The target is a protein from Sphingomonadaceae annotated as a TetR family transcriptional regulator, possibly just one domain of it.

Target sequence: MKTIAIFSSLAALALTACDTPAEEPPVVEEKLGDYSAVGTEPGWAVDIKGEEIAFTSQSGNDFTLAVQRMKKTDDGWEVKGFSDRHNINIYITTGVECNDGMSDRVYADTVKIEASENGTLNGCGGAFTESDAGPSA

Starting binder, a 93-residue minibinder: SGETEEEQRARFFAEAREFLKRKGFYDEMKALGMTETKILIVMNELAQGLRSLEEEGELIIDEEELEEDLGDVTEEQMAVVRRAVEEFRREVQ

Structure prediction before any mutation:
Amino acid sequence: MKTIAIFSSLAALALTACDTPAEEPPVVEEKLGDYSAVGTEPGWAVDIKGEEIAFTSQSGNDFTLAVQRMKKTDDGWEVKGFSDRHNINIYITTGVECNDGMSDRVYADTVKIEASENGTLNGCGGAFTESDAGPSA
Amino acid sequence: SGETEEEQRARFFAEAREFLKRKGFYDEMKALGMTETKILIVMNELAQGLRSLEEEGELIIDEEELEEDLGDVTEEQMAVVRRAVEEFRREVQ
């Protein structure tokens, strides 16, 4: 009569074990990855690397935020960041080319930022092509 | 009225953190494998609720947006988050 005591105990533990698998490995194919954006009037830059956002501004403070959410949208990406003092929303429209008006660069993406300190900021992000032979001297 | 918006935000965030720690939800979320960043996201949402309560007289917590903000959390982790929000609503209302 081997089945009575052992079977009952193991059944309970098995259910618990099935309900708590090792934390799901982060399949991050959907992550944006390292991303940079810049803007003018006023000048600003943002760098997203891992779970950190570094924000710089000509007219305000530089600060670092934790990534709250990185969501792929129909048009691109939405990245939310926060700290105990600031929050930022970054809206990336991928594939809508953008030039920064200053360098003849054409960026792959258009970016809008809503920052708690700075309000709405507009700019460009992602990969860029150099147009050194633009309107040239 | 002598408090800046940054100071107010810090106060609400601290209140949310204290709630989660005191009620045991913080430890439960950690034990289920939620990252510190995900737990801070929950705190941030509760803090925004406290702001709405103070400024508008109503606790507004958008759980659908919170679930989107948390993204790839497990069903078990999200269940703890929902319990925390439910308990928070009960405590501050």

The site spans the target's strand residues Q68, R69, K71, K80, F82 and N87 and loop residues S83, D84, R85, H86, S116 and E117. Every structure and binding outcome here comes from computation rather than experiment. All mutations are in the binder, and each mutant is compared with the running best. That is initially the starting design, which has no reliable placement on the target.

## Mutant 1

L40S and I41Q make two hydrophobic helix 3 residues polar, and E65D shortens an acid in helix 4. None has known contacts. With these present, the binder's hold is predicted to loosen. Its placement stays uncertain, and the mutations are dropped.

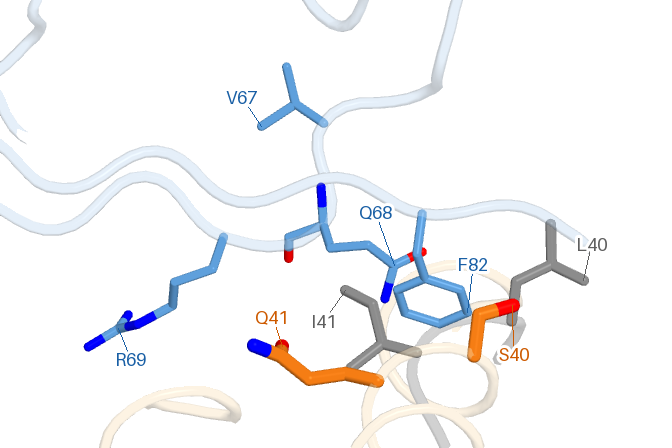
I41Q and L40S near target V67, Q68, R69 and F82, with old side chains gray, new ones orange and target residues blue. Dashes in these pictures mark polar contacts in a single prediction; a bond that most other predictions lack is treated as absent in the text.

## Mutant 2

G33H replaces a loop glycine, while N44L in helix 3 and D69W in helix 4 swap polar residues without assigned partners for hydrophobic ones. Adding them should weaken predicted binding. No convincing complex forms to explain why, and the start stays.

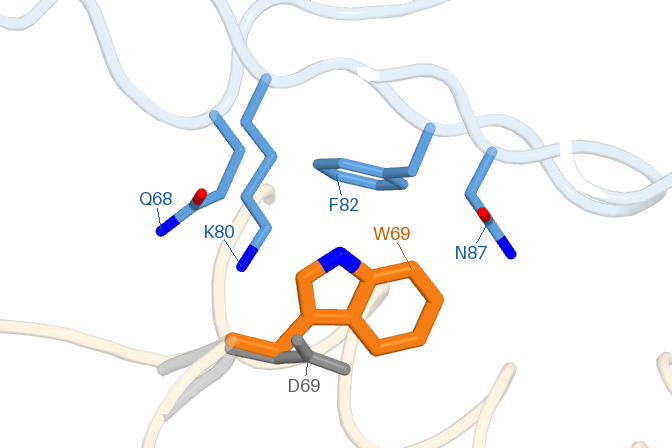
D69W near target Q68, K80, F82 and N87, with the old binder overlaid on the new pose.

## Mutant 3

E68N turns a helix 4 glutamate with no established partner into a shorter, neutral amide. Under E68N, modelled binding is worse, so it is discarded. Lost charge or asparagine's poorer fit to helices could be responsible, but no contacts confirm either.

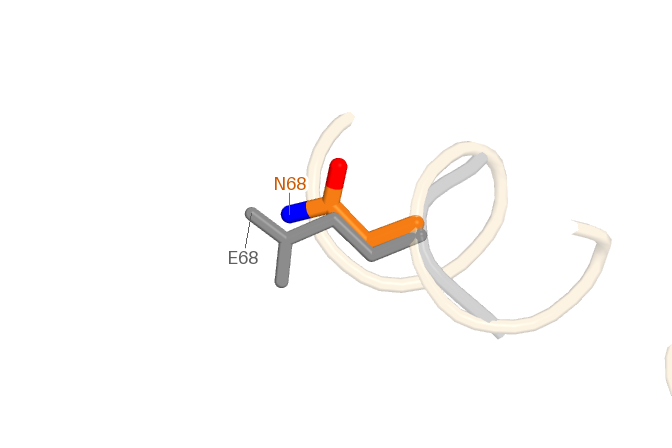
E68N, with the old binder overlaid on the new pose and no target residue close enough to draw.

## Mutant 4

N44D puts a charge on helix 3, and D72Y replaces a loop acid with an aromatic ring. Neither original has known contacts. In the calculation, the pair appears to compromise binding. Docking remains unresolved, and neither is kept.

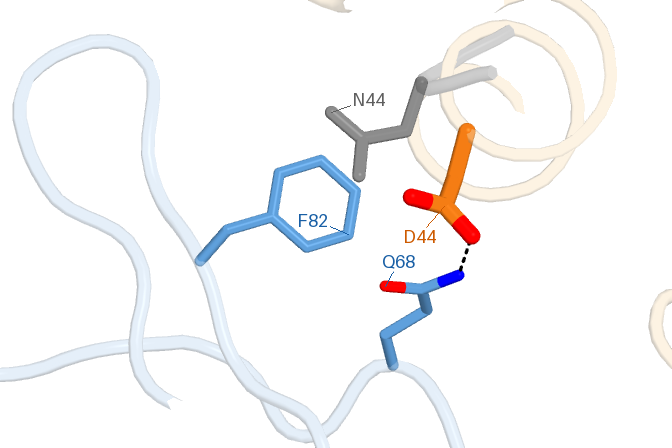
N44D near target Q68 and F82.

## Mutant 5

L40Y enlarges a helix 3 side chain, while E65G and E68S strip acids from helix 4, all at positions without defined partners. Against the running best, the computed outcome is negative. Glycine may destabilize the helix, though its effect is not isolated. The set is dropped.

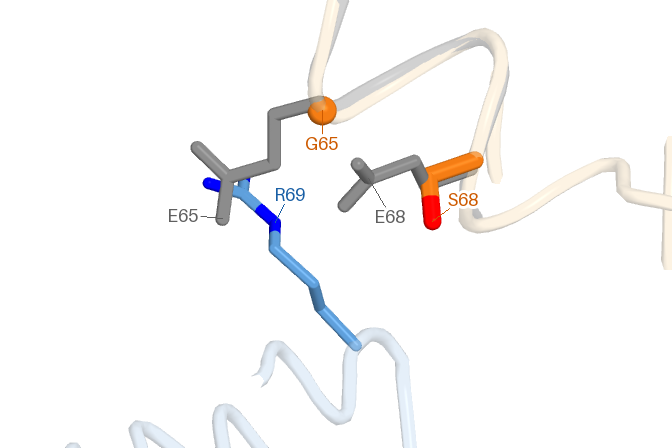
E65G and E68S near target R69, with the old binder overlaid on the new pose.

## Mutant 6

A10L adds bulk to helix 1, and E65K reverses a helix 4 charge. What the originals touch is unknown. With both present, the modelled grip loosens. No trustworthy pose offers a reason, and the start remains.

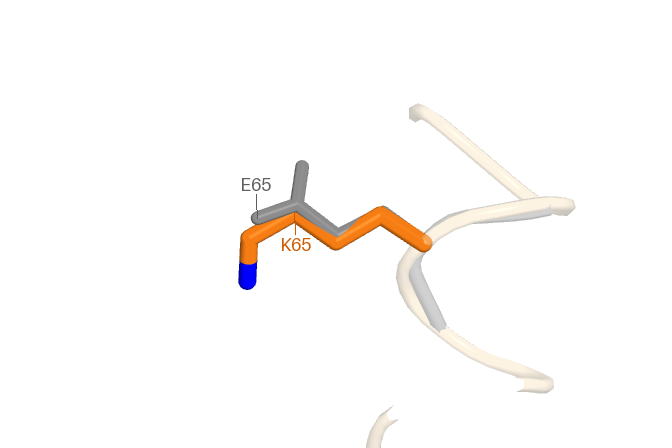
E65K, with the old binder overlaid on the new pose and no target residue within drawing range.

## Mutant 7

R9P puts proline in helix 1, I41V trims helix 3, and E65R makes a helix 4 position positive. None has assigned contacts. Adding these is expected to weaken binding, so they are left behind. Proline disrupts helical hydrogen bonding, one possible cause in this still unplaced binder.

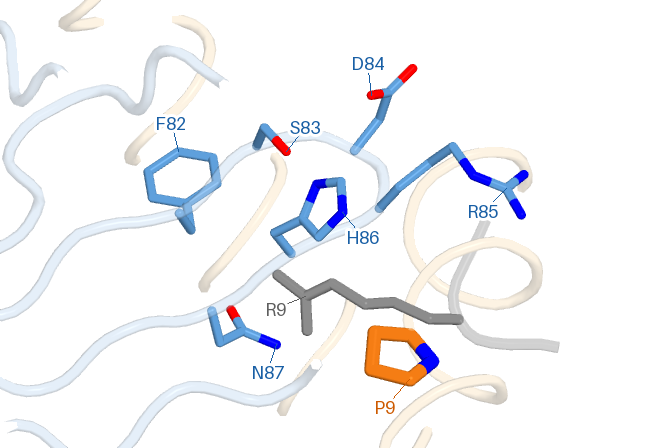
R9P near target F82, S83, D84, R85, H86 and N87.

## Mutant 8

F13Y adds a hydroxyl in helix 1, while E68T and D69N neutralize helix 4 acids, again without known partners. Under these mutations, predicted binding is worse. Lost negative charge may matter near a basic site, but the pose is too uncertain to tell. None is kept.

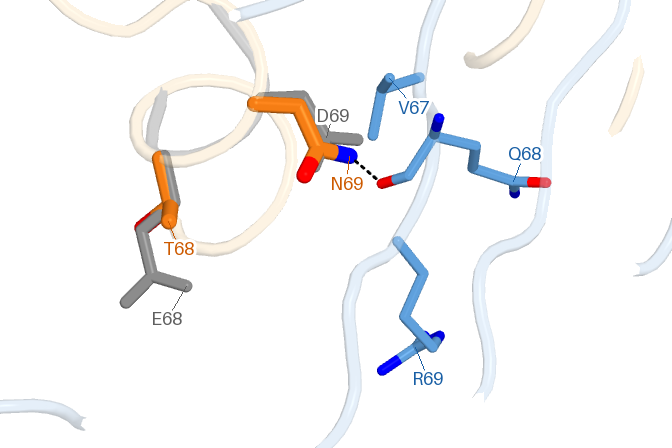
D69N and E68T near target V67, Q68 and R69, with the old binder overlaid on the new pose.

## Mutant 9

G2E adds an acid to the N-terminal loop, and E68K and D69Y replace helix 4 acids with a base and an aromatic. The originals have no established contacts. The model suggests that the trio compromises binding. It yields no dependable interface and is set aside.

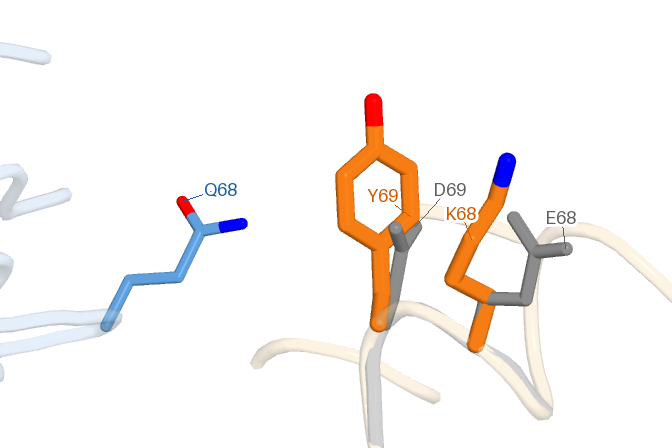
D69Y and E68K with target Q68, the old binder overlaid on the new pose.

## Mutant 10

N44Q lengthens a helix 3 amide, whose partners are undefined, by one methylene. The computed result is negative for binding, and N44 stays. Since the chemical group is unchanged, length may matter here, although no contacts show how.

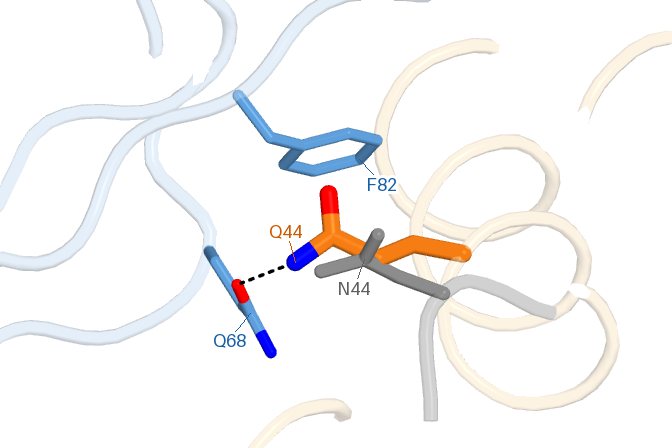
N44Q near target Q68 and F82.

## Mutant 11

E65A cuts a helix 4 acid with no known partner back to a methyl group. With E65A present, predicted binding holds about steady, and the running best is unchanged. Neither design docks reliably, so this says little about the position's role in a formed interface.

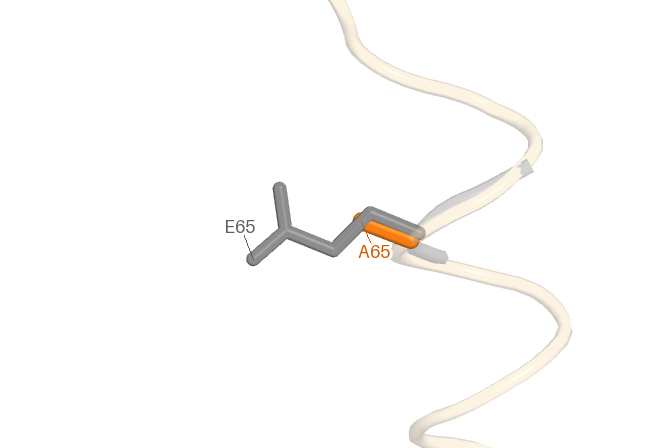
E65A, with the old binder overlaid on the new pose and no target residue near enough to show.

## Mutant 12

E6A replaces a glutamate early in helix 1, also without assigned contacts. Adding E6A should make predicted binding tighter, and this mutant becomes the running best.

The binder now has a credible pose, with A6 against target R85. Glutamate might seem the natural partner for arginine, but the smaller, helix-favoring alanine may let helix 1 settle against this loop, which also carries the target's acidic D84.

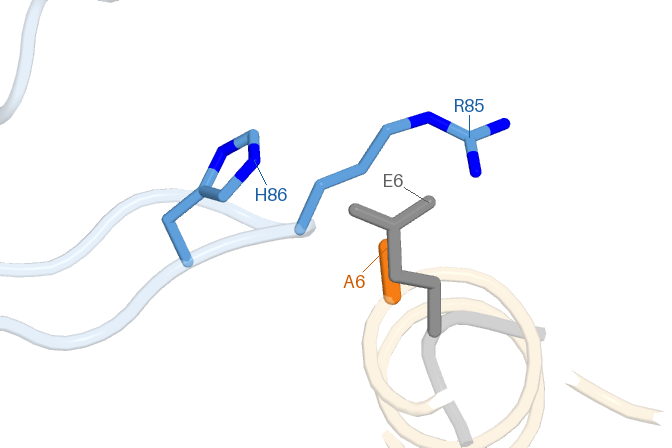
E6A near target R85 and H86.

## Mutant 13

I41W enlarges a helix 3 residue that rests against target Q68 and F82. Under I41W, computed binding is worse, and the pose becomes unreliable. The indole ring is probably too bulky for the space isoleucine fills, so I41 stays.

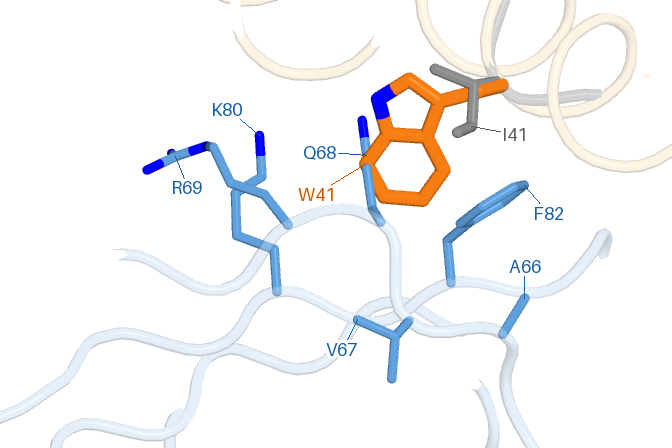
I41W, overlaid on the earlier pose, near target Q68, R69, K80 and F82.

## Mutant 14

A6E restores glutamate where alanine touches target R85. I41Y replaces the isoleucine lying on target Q68 and F82, and E65D shortens an acid salt-bridged to target R69 and K80. Together they appear to compromise modelled binding and are dropped. The defined pose disappears. Undoing E6A could suffice, though crowding at 41 or reduced reach at 65 may contribute.

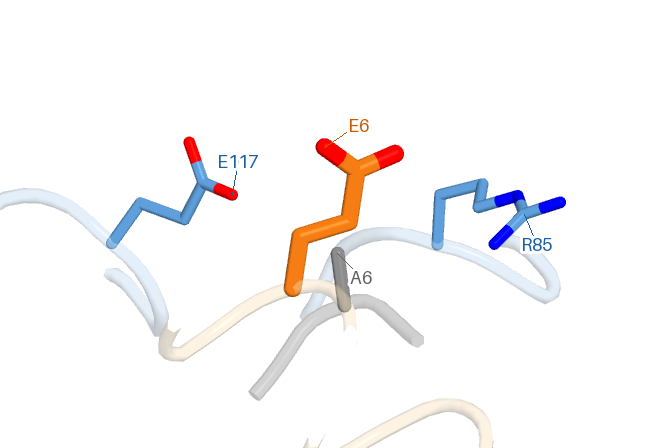
A6E near target R85 and E117.

## Mutant 15

This mutant combines R9L, E65Y and D69N. Binder R9 lies along target D84, R85 and H86, hydrogen bonding to N87 and the S83 backbone. Binder E65 and D69 form salt bridges with target R69 and K80, and D69 also hydrogen bonds to target Q68.

The computed outcome is strongly negative, and the running best stands. No reliable pose survives. Leucine's side chain cannot hydrogen bond, and neutral residues cannot form salt bridges, so both regions probably suffer.

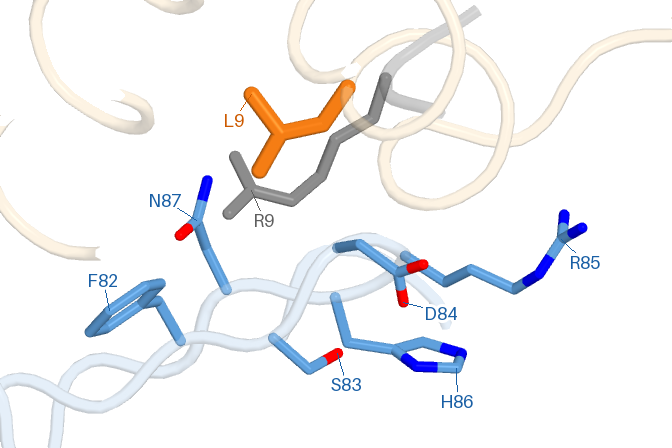
R9L, overlaid on the earlier pose, along target residues F82 to N87.

## Mutant 16

Q48E adds a charge to a helix 3 residue that only grazes target N87. E68D shortens an acid resting on target R69, and V73A trims a loop residue with no persistent target contact. With all three present, the predicted hold tightens greatly, giving a new running best.

The mutated residues' contacts do not explain this: E48 still only brushes N87, and neither D68 nor A73 steadily touches the target. Elsewhere, binder E45 gains a hydrogen bond to target Q68 and a salt bridge to K80, while binder E65 loses its bridge to K80. Binder R9 trades its hydrogen bond with N87 for packing. The interface may have resettled favorably, but no single mutation can be credited.

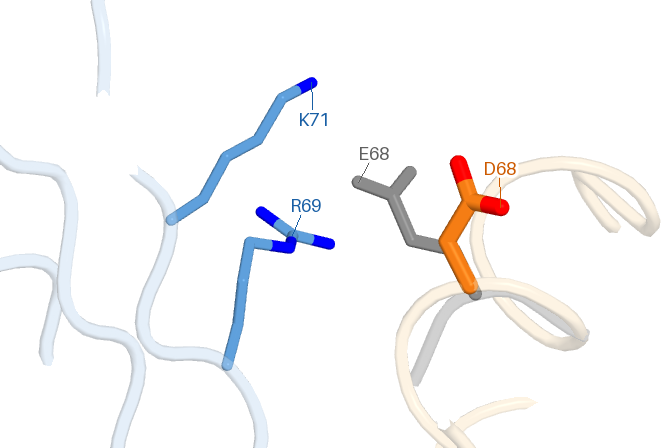
E68D near target R69 and K71.

## Mutant 17

I41R puts a charge where isoleucine packs against target Q68 and F82. D69Y replaces the aspartate that hydrogen bonds to target Q68 and pairs with R69. Adding them is predicted to make binding far weaker, and neither is kept. The binder loses its defined placement, plausibly because both side chains are larger and the charge shifts positive beside target R69 and K80.

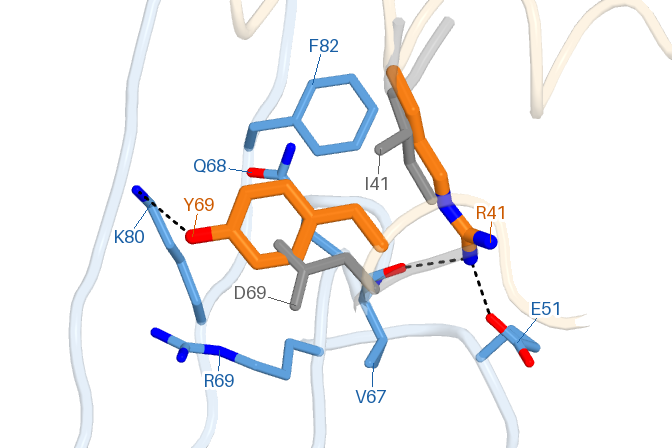
I41R and D69Y near target Q68, R69, K80 and F82.

## Mutant 18

K23E reverses a helix 1 charge, and D68E restores the longer acid in helix 4. Neither old residue maintains contact with the target. Under this pair, predicted binding is better, and it becomes the running best.

Binder E68 now packs against target K71 and forms a salt bridge with it, while E23 makes no lasting contact. Binder R9 gains packing on target D84, and binder E5 loses it on S116. Glutamate's reach is a plausible reason for the gain, but K23E may also help through overall charge.

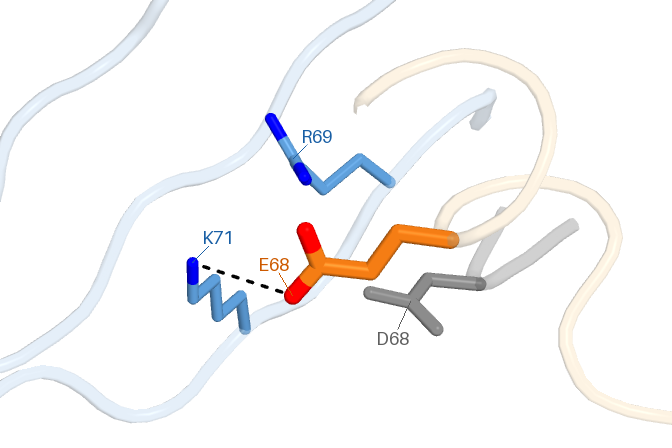
D68E near target R69 and K71.

## What the target wants

Mutant 18 is the overall best, carrying E6A, K23E, Q48E and V73A. It has a confidently modelled interface and is predicted to bind far better than the start.

Final binder: SGETEAEQRARFFAEAREFLKREGFYDEMKALGMTETKILIVMNELAEGLRSLEEEGELIIDEEELEEDLGDATEEQMAVVRRAVEEFRREVQ

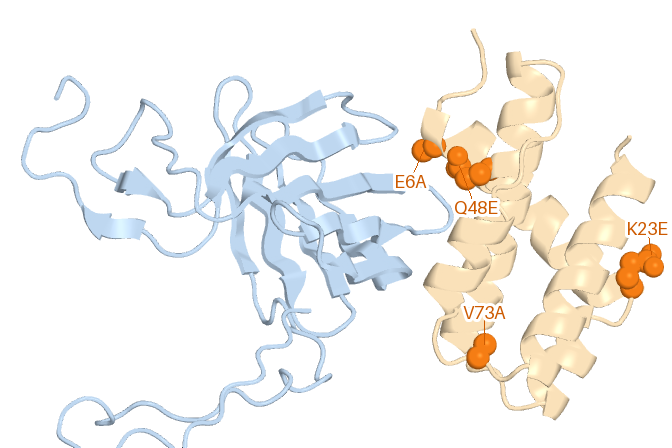
The final complex, with the target pale blue, the binder pale orange and side chains that differ from the start as orange spheres.

On helix 1, the predictions favor alanine over glutamate at 6, the only mutation to help by itself, although A6 is not among the final contacts. Binder R9 hydrogen bonds to the backbone of target S83 and H86. Binder A10 packs against target R85 and makes a backbone hydrogen bond with D84.

Hydrophobic binder residues F13, L40 and I41 cover target F82. Beside them, the models favor polar groups: binder N44 hydrogen bonds to target Q68 and N87, E45 engages Q68 and K80, and E48 ends up hydrogen bonded to N87.

On helix 4, they favor acids facing the target's basic strand, with binder E65 and D69 pairing with target R69, and binder E68 reaching K71.

Single mutations argue against tryptophan at 41 and, in the undocked start, glutamine at 44 and asparagine at 68. With less certainty, since these changes came in groups, the predictions also disfavor replacing R9, putting polar or charged residues at 41, and making the helix 4 acids aromatic or positive.